Client: How can a nanobody grip a patch where acidic and basic side chains lie among hydrophobic ones? The target is a pyridoxamine 5'-phosphate oxidase family protein from Actinomycetota.

Target: MSQNVPLDELETAATAYGDTAYAVINSTEGAPRVTHVRTRFVGELIEILLGRGAASAARSNPSMSLVWPATADQSMSLIADGQAEVLEEPTPETAVRVRVTGAVRHRPAP

Starting nanobody: QVQLVESGGGLVQAGGSLRLSCAASGRGLNIYSMGWFRQAPGKEREFVAVVYWDDGSTDYAHSVKGRFTISRDNAKNTVYLQMNSLKPEDTAVYYCAVRDLSLKSLFELYWGQGTQVTVSS

Structure prediction before any mutation:
């Protein structure tokens, strides 16, 4: 079950979870890459740092998600879907912009 | 404001070694990582090496792996680059960089002034 989160409320919602999330990056082969990332809201974009492999994958397929898991204080997970903008050659520490296209709160498994 | 003070560049023969250092200072500095980039004449600046401040883990460009070693001294906010088995293609200006979490944007880094490394054949 999920509840829509308006995009203009996303930063406020995400702040309750802290400044990190899991990034889910599509791969051309095999399982998606899932990596823990620091998030920074700058204007209407979310900035993250990706390693070289994840940044290369995001450049090839920019569709991605950010997941803030449920915590003791936040009973639902927060999930944002968006498009990665990789503007430089990937390094082990690549800054990437995420343009969010939709977000939901999602009830965790019992 | 953050200041980076680099040292250790110079002229060396192929096969030789140099050690670069870079000390970071500034009010409110919250280092995530420190590292080195280099820029040869007519080329774009390229990544060389990084060390992460919390656990000391490192990463390197393929071209320097096995020859260069990055290390840190947390107490002095200082990073070092030990460069061994130097080749003429290592000739470049080497820039220290800091990703400081006190900055608003993750795209912003503090940069040193650069130190010249010249490897003669």
């Amino acid at each position: 079950m999920s509840q829509n989160v308006p995009l203009d409320e996303l930063e406020t919602a995400a702040t309750a979870y802290g400044d990190t999330a899991y990034a889910v990056i599509n791969s051309t082969e095999g399982a998606p890459r899932v990596t823990h990332v620091r998030t920074r809201f700058v204007g209407e974009l979310i900035e993250i740092l990706l390693g070289r492999g994840a940044a290369s994958a995001a450049r090839s397929n920019p569709s991605m998600s950010l997941v803030w898991p449920a915590t003791a204080d936040q009973s639902m997970s927060l999930i944002a879907d968006g498009q990665a903008e990789v503007l430089e050659e990937p390094t082990p520490e690549t800054a990437v912009r995420v343009r969010v296209t939709g977000a939901v709160r999602h009830r965790p498994a019992p | 404001q953050v200041q980076l003070v680099e040292s250790g560049g110079g002229l060396v023969q192929a096969g030789g070694s140099l050690r670069l250092s870079c000390a970071a200072s500034g009010r409110g500095l919250n280092i995530y990582s420190m590292g080195w980039f280099r820029q040869a004449p007519g080329k774009e600046r390229e990544f060389v090496a990084v060390v992460y401040w919390d656990d000391g883990s490192t990463d390197y460009a393929h071209s320097v792996k096995g020859r260069f070693t990055i290390s840190r001294d947390n107490a002095k906010n200082t990073v070092y680059l030990q460069m061994n088995s130097l080749k003429p293609e290592d000739t470049a200006v080497y820039y220290c960089a800091v990703r400081d979490l006190s900055l608003k944007s993750l795209f912003e880094l503090y940069w040193g002034q650069g130190t010249q490394v010249t490897v003669s054949s």

Consultant: It has to complement the charges while covering the nonpolar surface. Here the target offers strands bearing Arg38, Arg40, Glu47, Leu49 and Arg97, and a loop bearing Thr91, Pro92 and Glu93. All structures and binding outcomes here are computed predictions, with nothing measured. Numbering is sequential along each chain, without an antibody scheme. Edited residues are always the binder's and their partners the target's, and each design is compared with the template, the best so far.

Client: What happens with serine 33 to aspartate in CDR1?

Consultant: Ser33 hydrogen-bonds to Glu93. The predicted effect is strongly negative. No reliable binding pose emerges, plausibly because two carboxylates would repel each other.

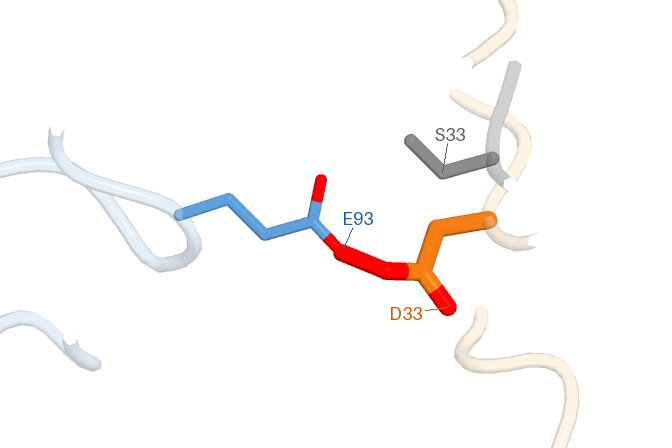
Serine 33 to aspartate beside target Glu93, with the old side chain gray, the new one orange and target residues blue. Throughout, dashed lines are the polar contacts of just the one model drawn; only those that persist from model to model count as bonds in the text.

Client: And tyrosine 32 to valine, leucine 101 to phenylalanine and lysine 104 to glutamine?

Consultant: Tyr32 rests against Leu49 and Glu93. In CDR3, Leu101 touches Arg38, and both it and Lys104 bond to Arg40 through their backbones. Predicted binding is greatly reduced. The model cannot place this binder confidently, and no single edit can be blamed.

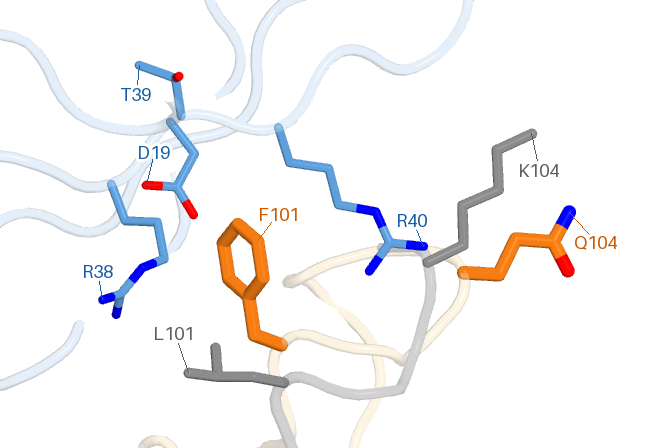
Leucine 101 to phenylalanine and lysine 104 to glutamine near target Arg38, Thr39 and Arg40.

Client: What about arginine 99 to tyrosine, serine 105 to alanine and leucine 106 to tyrosine?

Consultant: Arg99 forms a salt bridge with Glu93, Ser105 hydrogen-bonds to Glu47, and Leu106 lies against Arg40, Glu47, Ile48 and Leu49. This design is predicted to impair binding. The pose shifts, with Tyr99 contacting the target loop, Ala105 holding nothing steadily and Tyr106 leaving Ile48 and Leu49. Losing polar links to both glutamates may contribute.

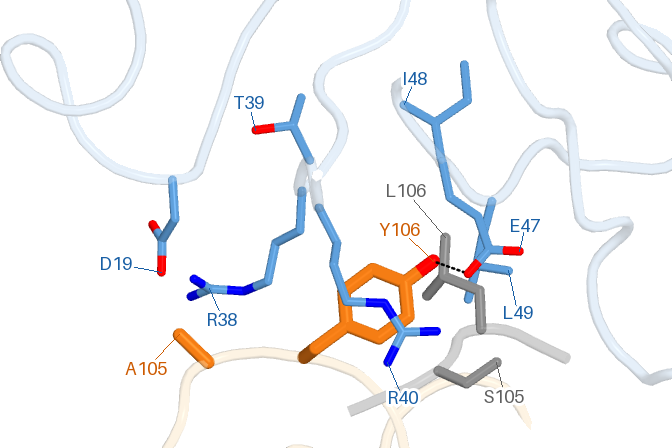
Leucine 106 to tyrosine and serine 105 to alanine near target Arg40, Glu47 and Leu49, with the old binder laid onto the new pose.

Client: What does leucine 109 to phenylalanine do?

Consultant: Leu109, in CDR3, has no lasting target contact. Predicted binding is improved, so this becomes the template. Phe109 only grazes Thr91, but binder Phe37, Leu106 and Phe107 gain packing, while Ser33 loses its hydrogen bond. The benefit may come indirectly, from the ring settling its neighbors.

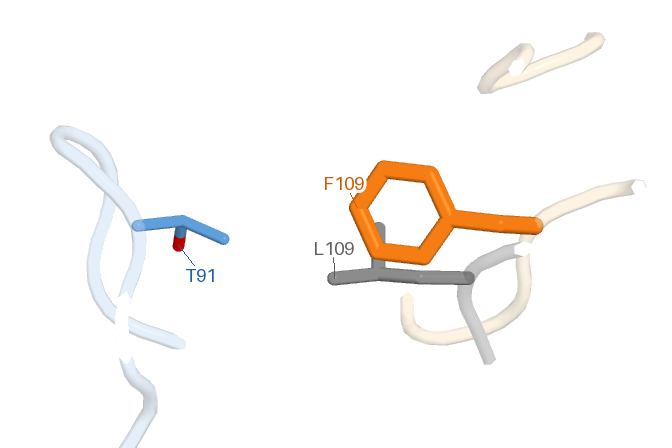
Leucine 109 to phenylalanine near target Thr91.

Client: And phenylalanine 107 to tyrosine?

Consultant: Phe107 sits among Glu47, Leu49, Leu87, Ala95, Val96 and Arg97. The edit is predicted to impair binding severely. Tyr107 hydrogen-bonds to Arg97 but leaves Leu49 and Val96, and binder Lys104 loses its bond to Arg40. The hydroxyl probably pulls the ring from its largely nonpolar seat.

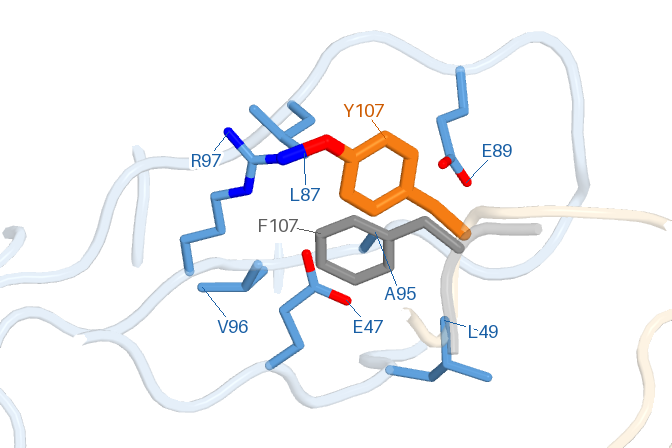
Phenylalanine 107 to tyrosine among target Glu47, Leu49, Leu87, Val96 and Arg97.

Client: How about tyrosine 32 to histidine, tyrosine 52 to arginine and lysine 104 to arginine?

Consultant: In this template Tyr32 touches Leu49, Tyr52 in CDR2 hydrogen-bonds to Glu93, and the Lys104 backbone holds Arg40. The predicted effect is positive, and all three carry forward. His32 hydrogen-bonds to Glu93, binder Arg52 bonds to the Pro92 backbone and forms a salt bridge with Glu93, and Arg104 keeps the backbone link. Ser33 also regains Glu93. A richer network around that carboxylate may explain the gain, though the credit cannot be divided here.

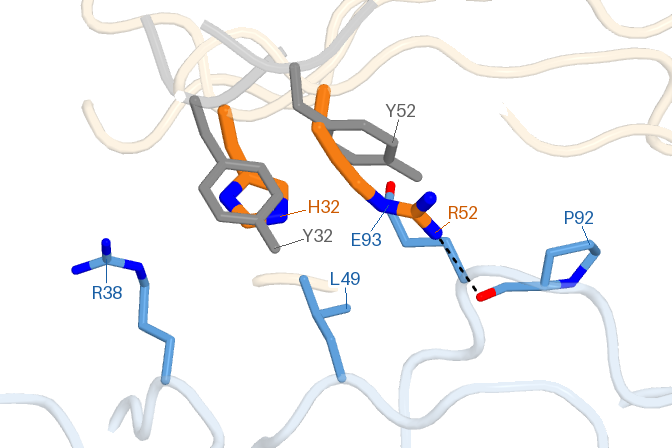
Tyrosine 32 to histidine and tyrosine 52 to arginine beside target Leu49, Pro92 and Glu93.

Client: What comes of aspartate 59 to serine, arginine 99 to leucine and serine 105 to isoleucine?

Consultant: Asp59 leans on Pro92, Arg99 pairs with Glu93, and Ser105 bonds to Glu47. Predicted binding is sharply reduced, with no dependable pose. Leucine and isoleucine cannot supply those polar side-chain bonds, a possible cause.

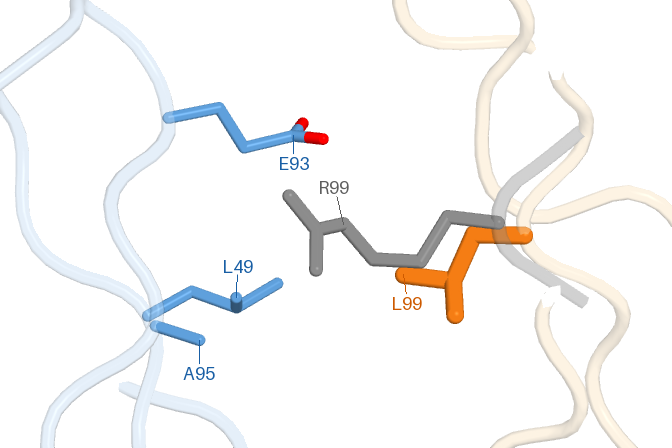
Arginine 99 to leucine near target Leu49, Glu93 and Ala95, with the variant laid onto the earlier design's pose.

Client: And leucine 101 to phenylalanine, serine 105 to threonine and phenylalanine 107 to isoleucine?

Consultant: Leu101 contacts Arg38 and Arg40, Ser105 bonds to Glu47, and Phe107 covers Glu47, Ala95, Val96 and Arg97. The predicted effect is heavily negative. Phe101 and Thr105 preserve their contacts, while Ile107 gains Leu49 but loses Val96 and Arg97. The missing ring is a suspect, although this design does not isolate it.

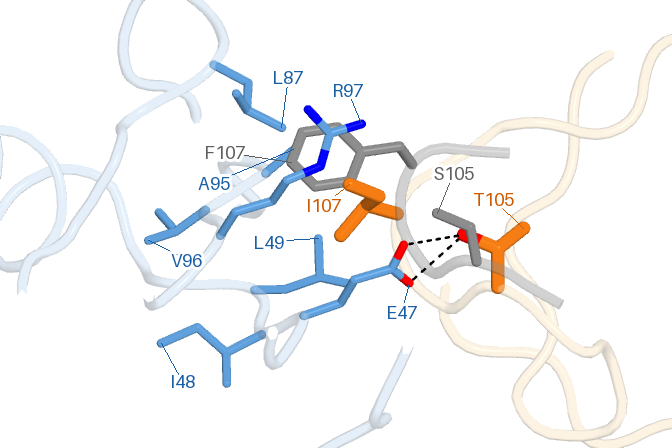
Phenylalanine 107 to isoleucine and serine 105 to threonine near target Glu47, Leu49, Val96 and Arg97.

Client: What about arginine 104 to threonine, phenylalanine 107 to tyrosine and phenylalanine 109 to leucine?

Consultant: The Arg104 backbone holds Arg40, Phe107 occupies the same seat, and Phe109 has no consistent partner. Together the edits are predicted to impair binding greatly. Thr104 merely brushes Arg40 and Val42, Tyr107 touches only Leu87, and Leu109 stays clear. This fits the earlier single edits at 107 and 109.

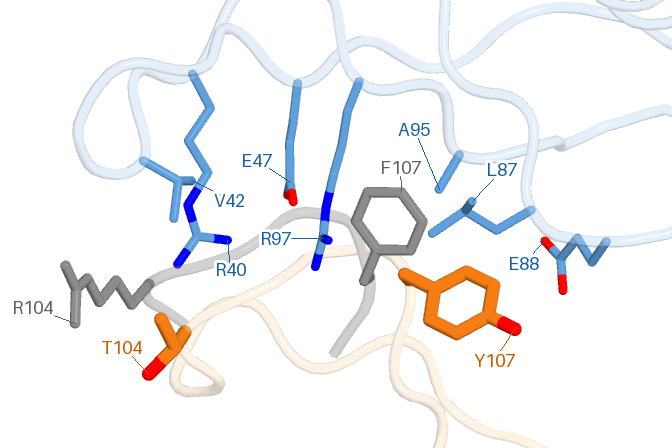
Phenylalanine 107 to tyrosine and arginine 104 to threonine near target Arg40, Val42, Glu47 and Leu87.

Client: And aspartate 54 to serine, serine 102 to phenylalanine and arginine 104 to lysine?

Consultant: Of these, only Arg104 has a steady contact, its backbone bond to Arg40. Predicted binding is much reduced, and the pose is uncertain. Earlier templates accommodate Lys104, which casts suspicion on the other edits, but the contacts offer no explanation.

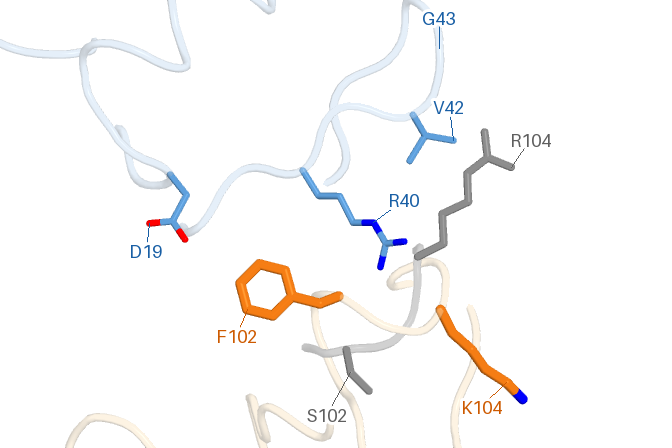
Arginine 104 to lysine and serine 102 to phenylalanine near target Asp19, Arg40 and Val42.

Client: What follows from arginine 52 to tyrosine, aspartate 54 to serine and arginine 104 to glutamate?

Consultant: Binder Arg52 holds Pro92 and Glu93, Asp54 has no regular partner, and Arg104 bonds to Arg40. The predicted effect is markedly negative. Tyr52 hydrogen-bonds to Thr91 and Ser54 to Glu93, but the salt bridge from position 52 disappears and Glu104 only skims Arg40 and Val42. The new bonds apparently cannot compensate.

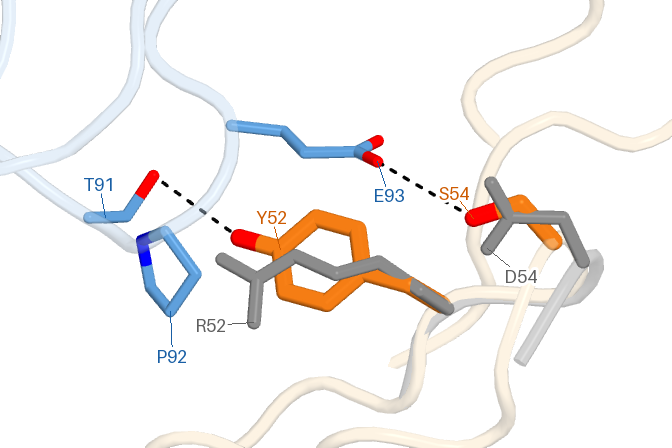
Arginine 52 to tyrosine and aspartate 54 to serine near target Thr91, Pro92 and Glu93, with the old binder laid onto the new pose.

Client: And histidine 32 to tyrosine, aspartate 54 to glutamate and arginine 104 to glutamate?

Consultant: His32 touches Leu49 and bonds to Glu93, Asp54 is unengaged, and Arg104 bonds to Arg40. This combination is predicted to improve binding and becomes the template. Tyr32 lies against Leu49 and Glu93, Glu54 stays unengaged, and Glu104 keeps the backbone bond. Binder Phe107 also reaches Leu49 and Leu87. That packing may help, but no edit can claim the gain alone.

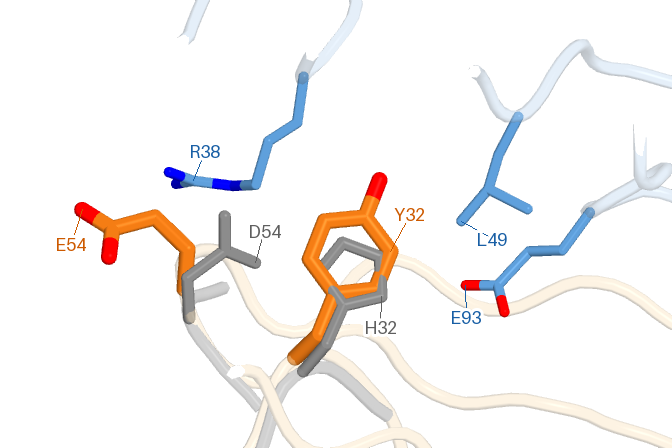
Histidine 32 to tyrosine and aspartate 54 to glutamate near target Arg38, Leu49 and Glu93.

Client: What about arginine 52 to tyrosine by itself?

Consultant: Binder Arg52 still bonds to the Pro92 backbone and pairs with Glu93. Predicted binding is steeply reduced. Tyr52 only rests against Glu93, and binder Ser33 and Arg99 each lose a hydrogen bond to that residue. The arginine seems to organize this network as well as matching the charge.

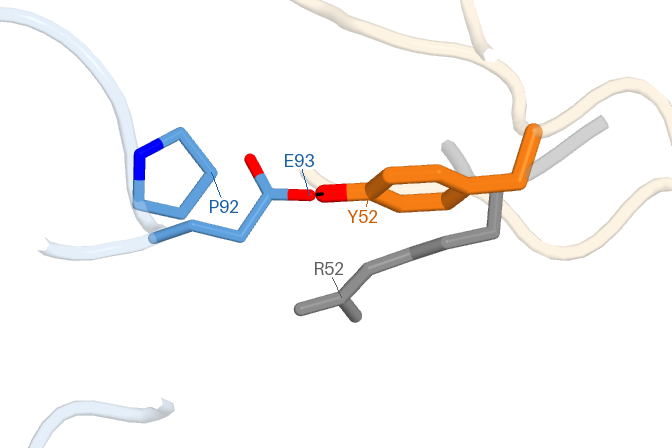
Arginine 52 to tyrosine beside target Pro92 and Glu93.

Client: And leucine 103 to glutamine?

Consultant: Leu103 bonds to Arg40 through its backbone. The predicted effect is negative. Gln103 keeps that bond, so the contacts leave the decline unexplained.

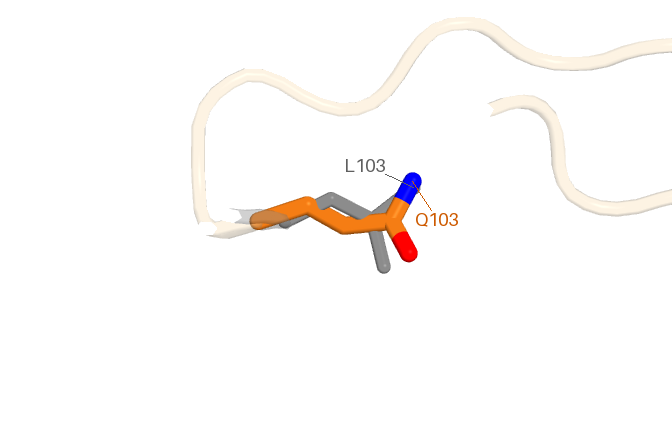
Leucine 103 to glutamine, with no target residue close enough to be drawn.

Client: How does serine 105 to arginine fare?

Consultant: Ser105 hydrogen-bonds to Glu47. The edit is predicted to impair binding substantially. Arg105 gains a salt bridge with Glu47 and touches Val42, but approaches the target's Arg97. Repulsion and added bulk probably outweigh the new pairing.

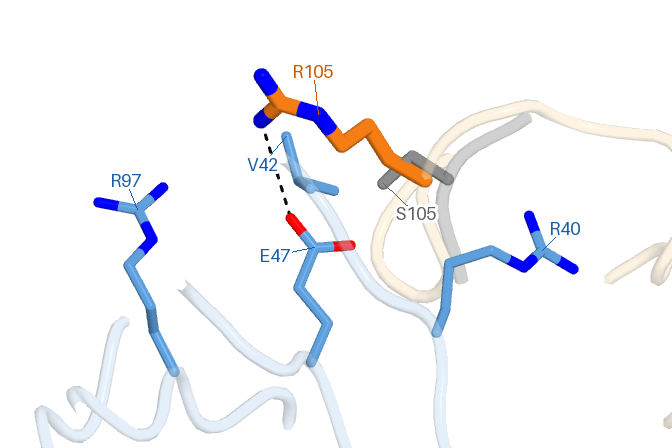
Serine 105 to arginine among target Arg40, Val42, Glu47 and Arg97.

Client: And serine 33 to phenylalanine?

Consultant: Ser33 hydrogen-bonds to Glu93. Predicted binding is greatly reduced. Phe33 meets Thr91 instead, while binder Arg52 and Arg99 lose their bonds to the target loop's backbone. The ring likely crowds this polar cluster.

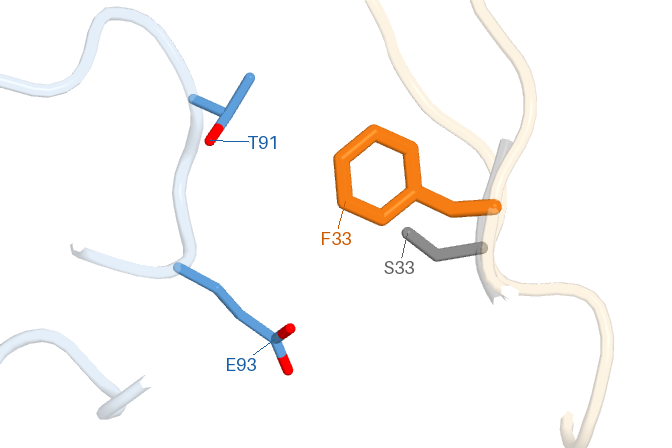
Serine 33 to phenylalanine near target Thr91 and Glu93.

Client: Which design is best overall?

Consultant: The template combining tyrosine 52 to arginine, aspartate 54 to glutamate, lysine 104 to glutamate and leucine 109 to phenylalanine. Its predicted binding is greatly improved over the start, with a confidently modeled interface.

Final nanobody: QVQLVESGGGLVQAGGSLRLSCAASGRGLNIYSMGWFRQAPGKEREFVAVVRWEDGSTDYAHSVKGRFTISRDNAKNTVYLQMNSLKPEDTAVYYCAVRDLSLESLFEFYWGQGTQVTVSS

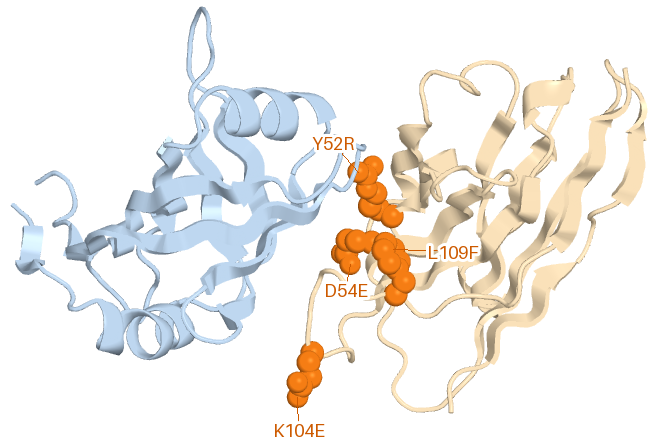
The whole final complex, with the target pale blue, the binder pale orange and side chains that differ from the start as orange spheres.

Client: So what does this target want from a binder?

Consultant: Around target Glu93, the predictions favor arginine at binder position 52 and a small, neutral serine at 33, with Arg99 retained as a second salt bridge. Along the strands, they favor Ser105 facing Glu47, Phe107 on the nonpolar patch, and Leu106 beside it, although that leucine is never varied alone. Binder positions 101, 103 and 104 hold Arg40 by their backbones, and 104 can accommodate either charge. Leu103 and Phe109 are preferred despite little direct side-chain contact.

The predictions argue against acid or bulk at 33, a hydroxyl on the ring at 107, and arginine at 105, close to target Arg97. A new hydrogen bond or salt bridge can cost more than it brings if it disturbs its neighbors.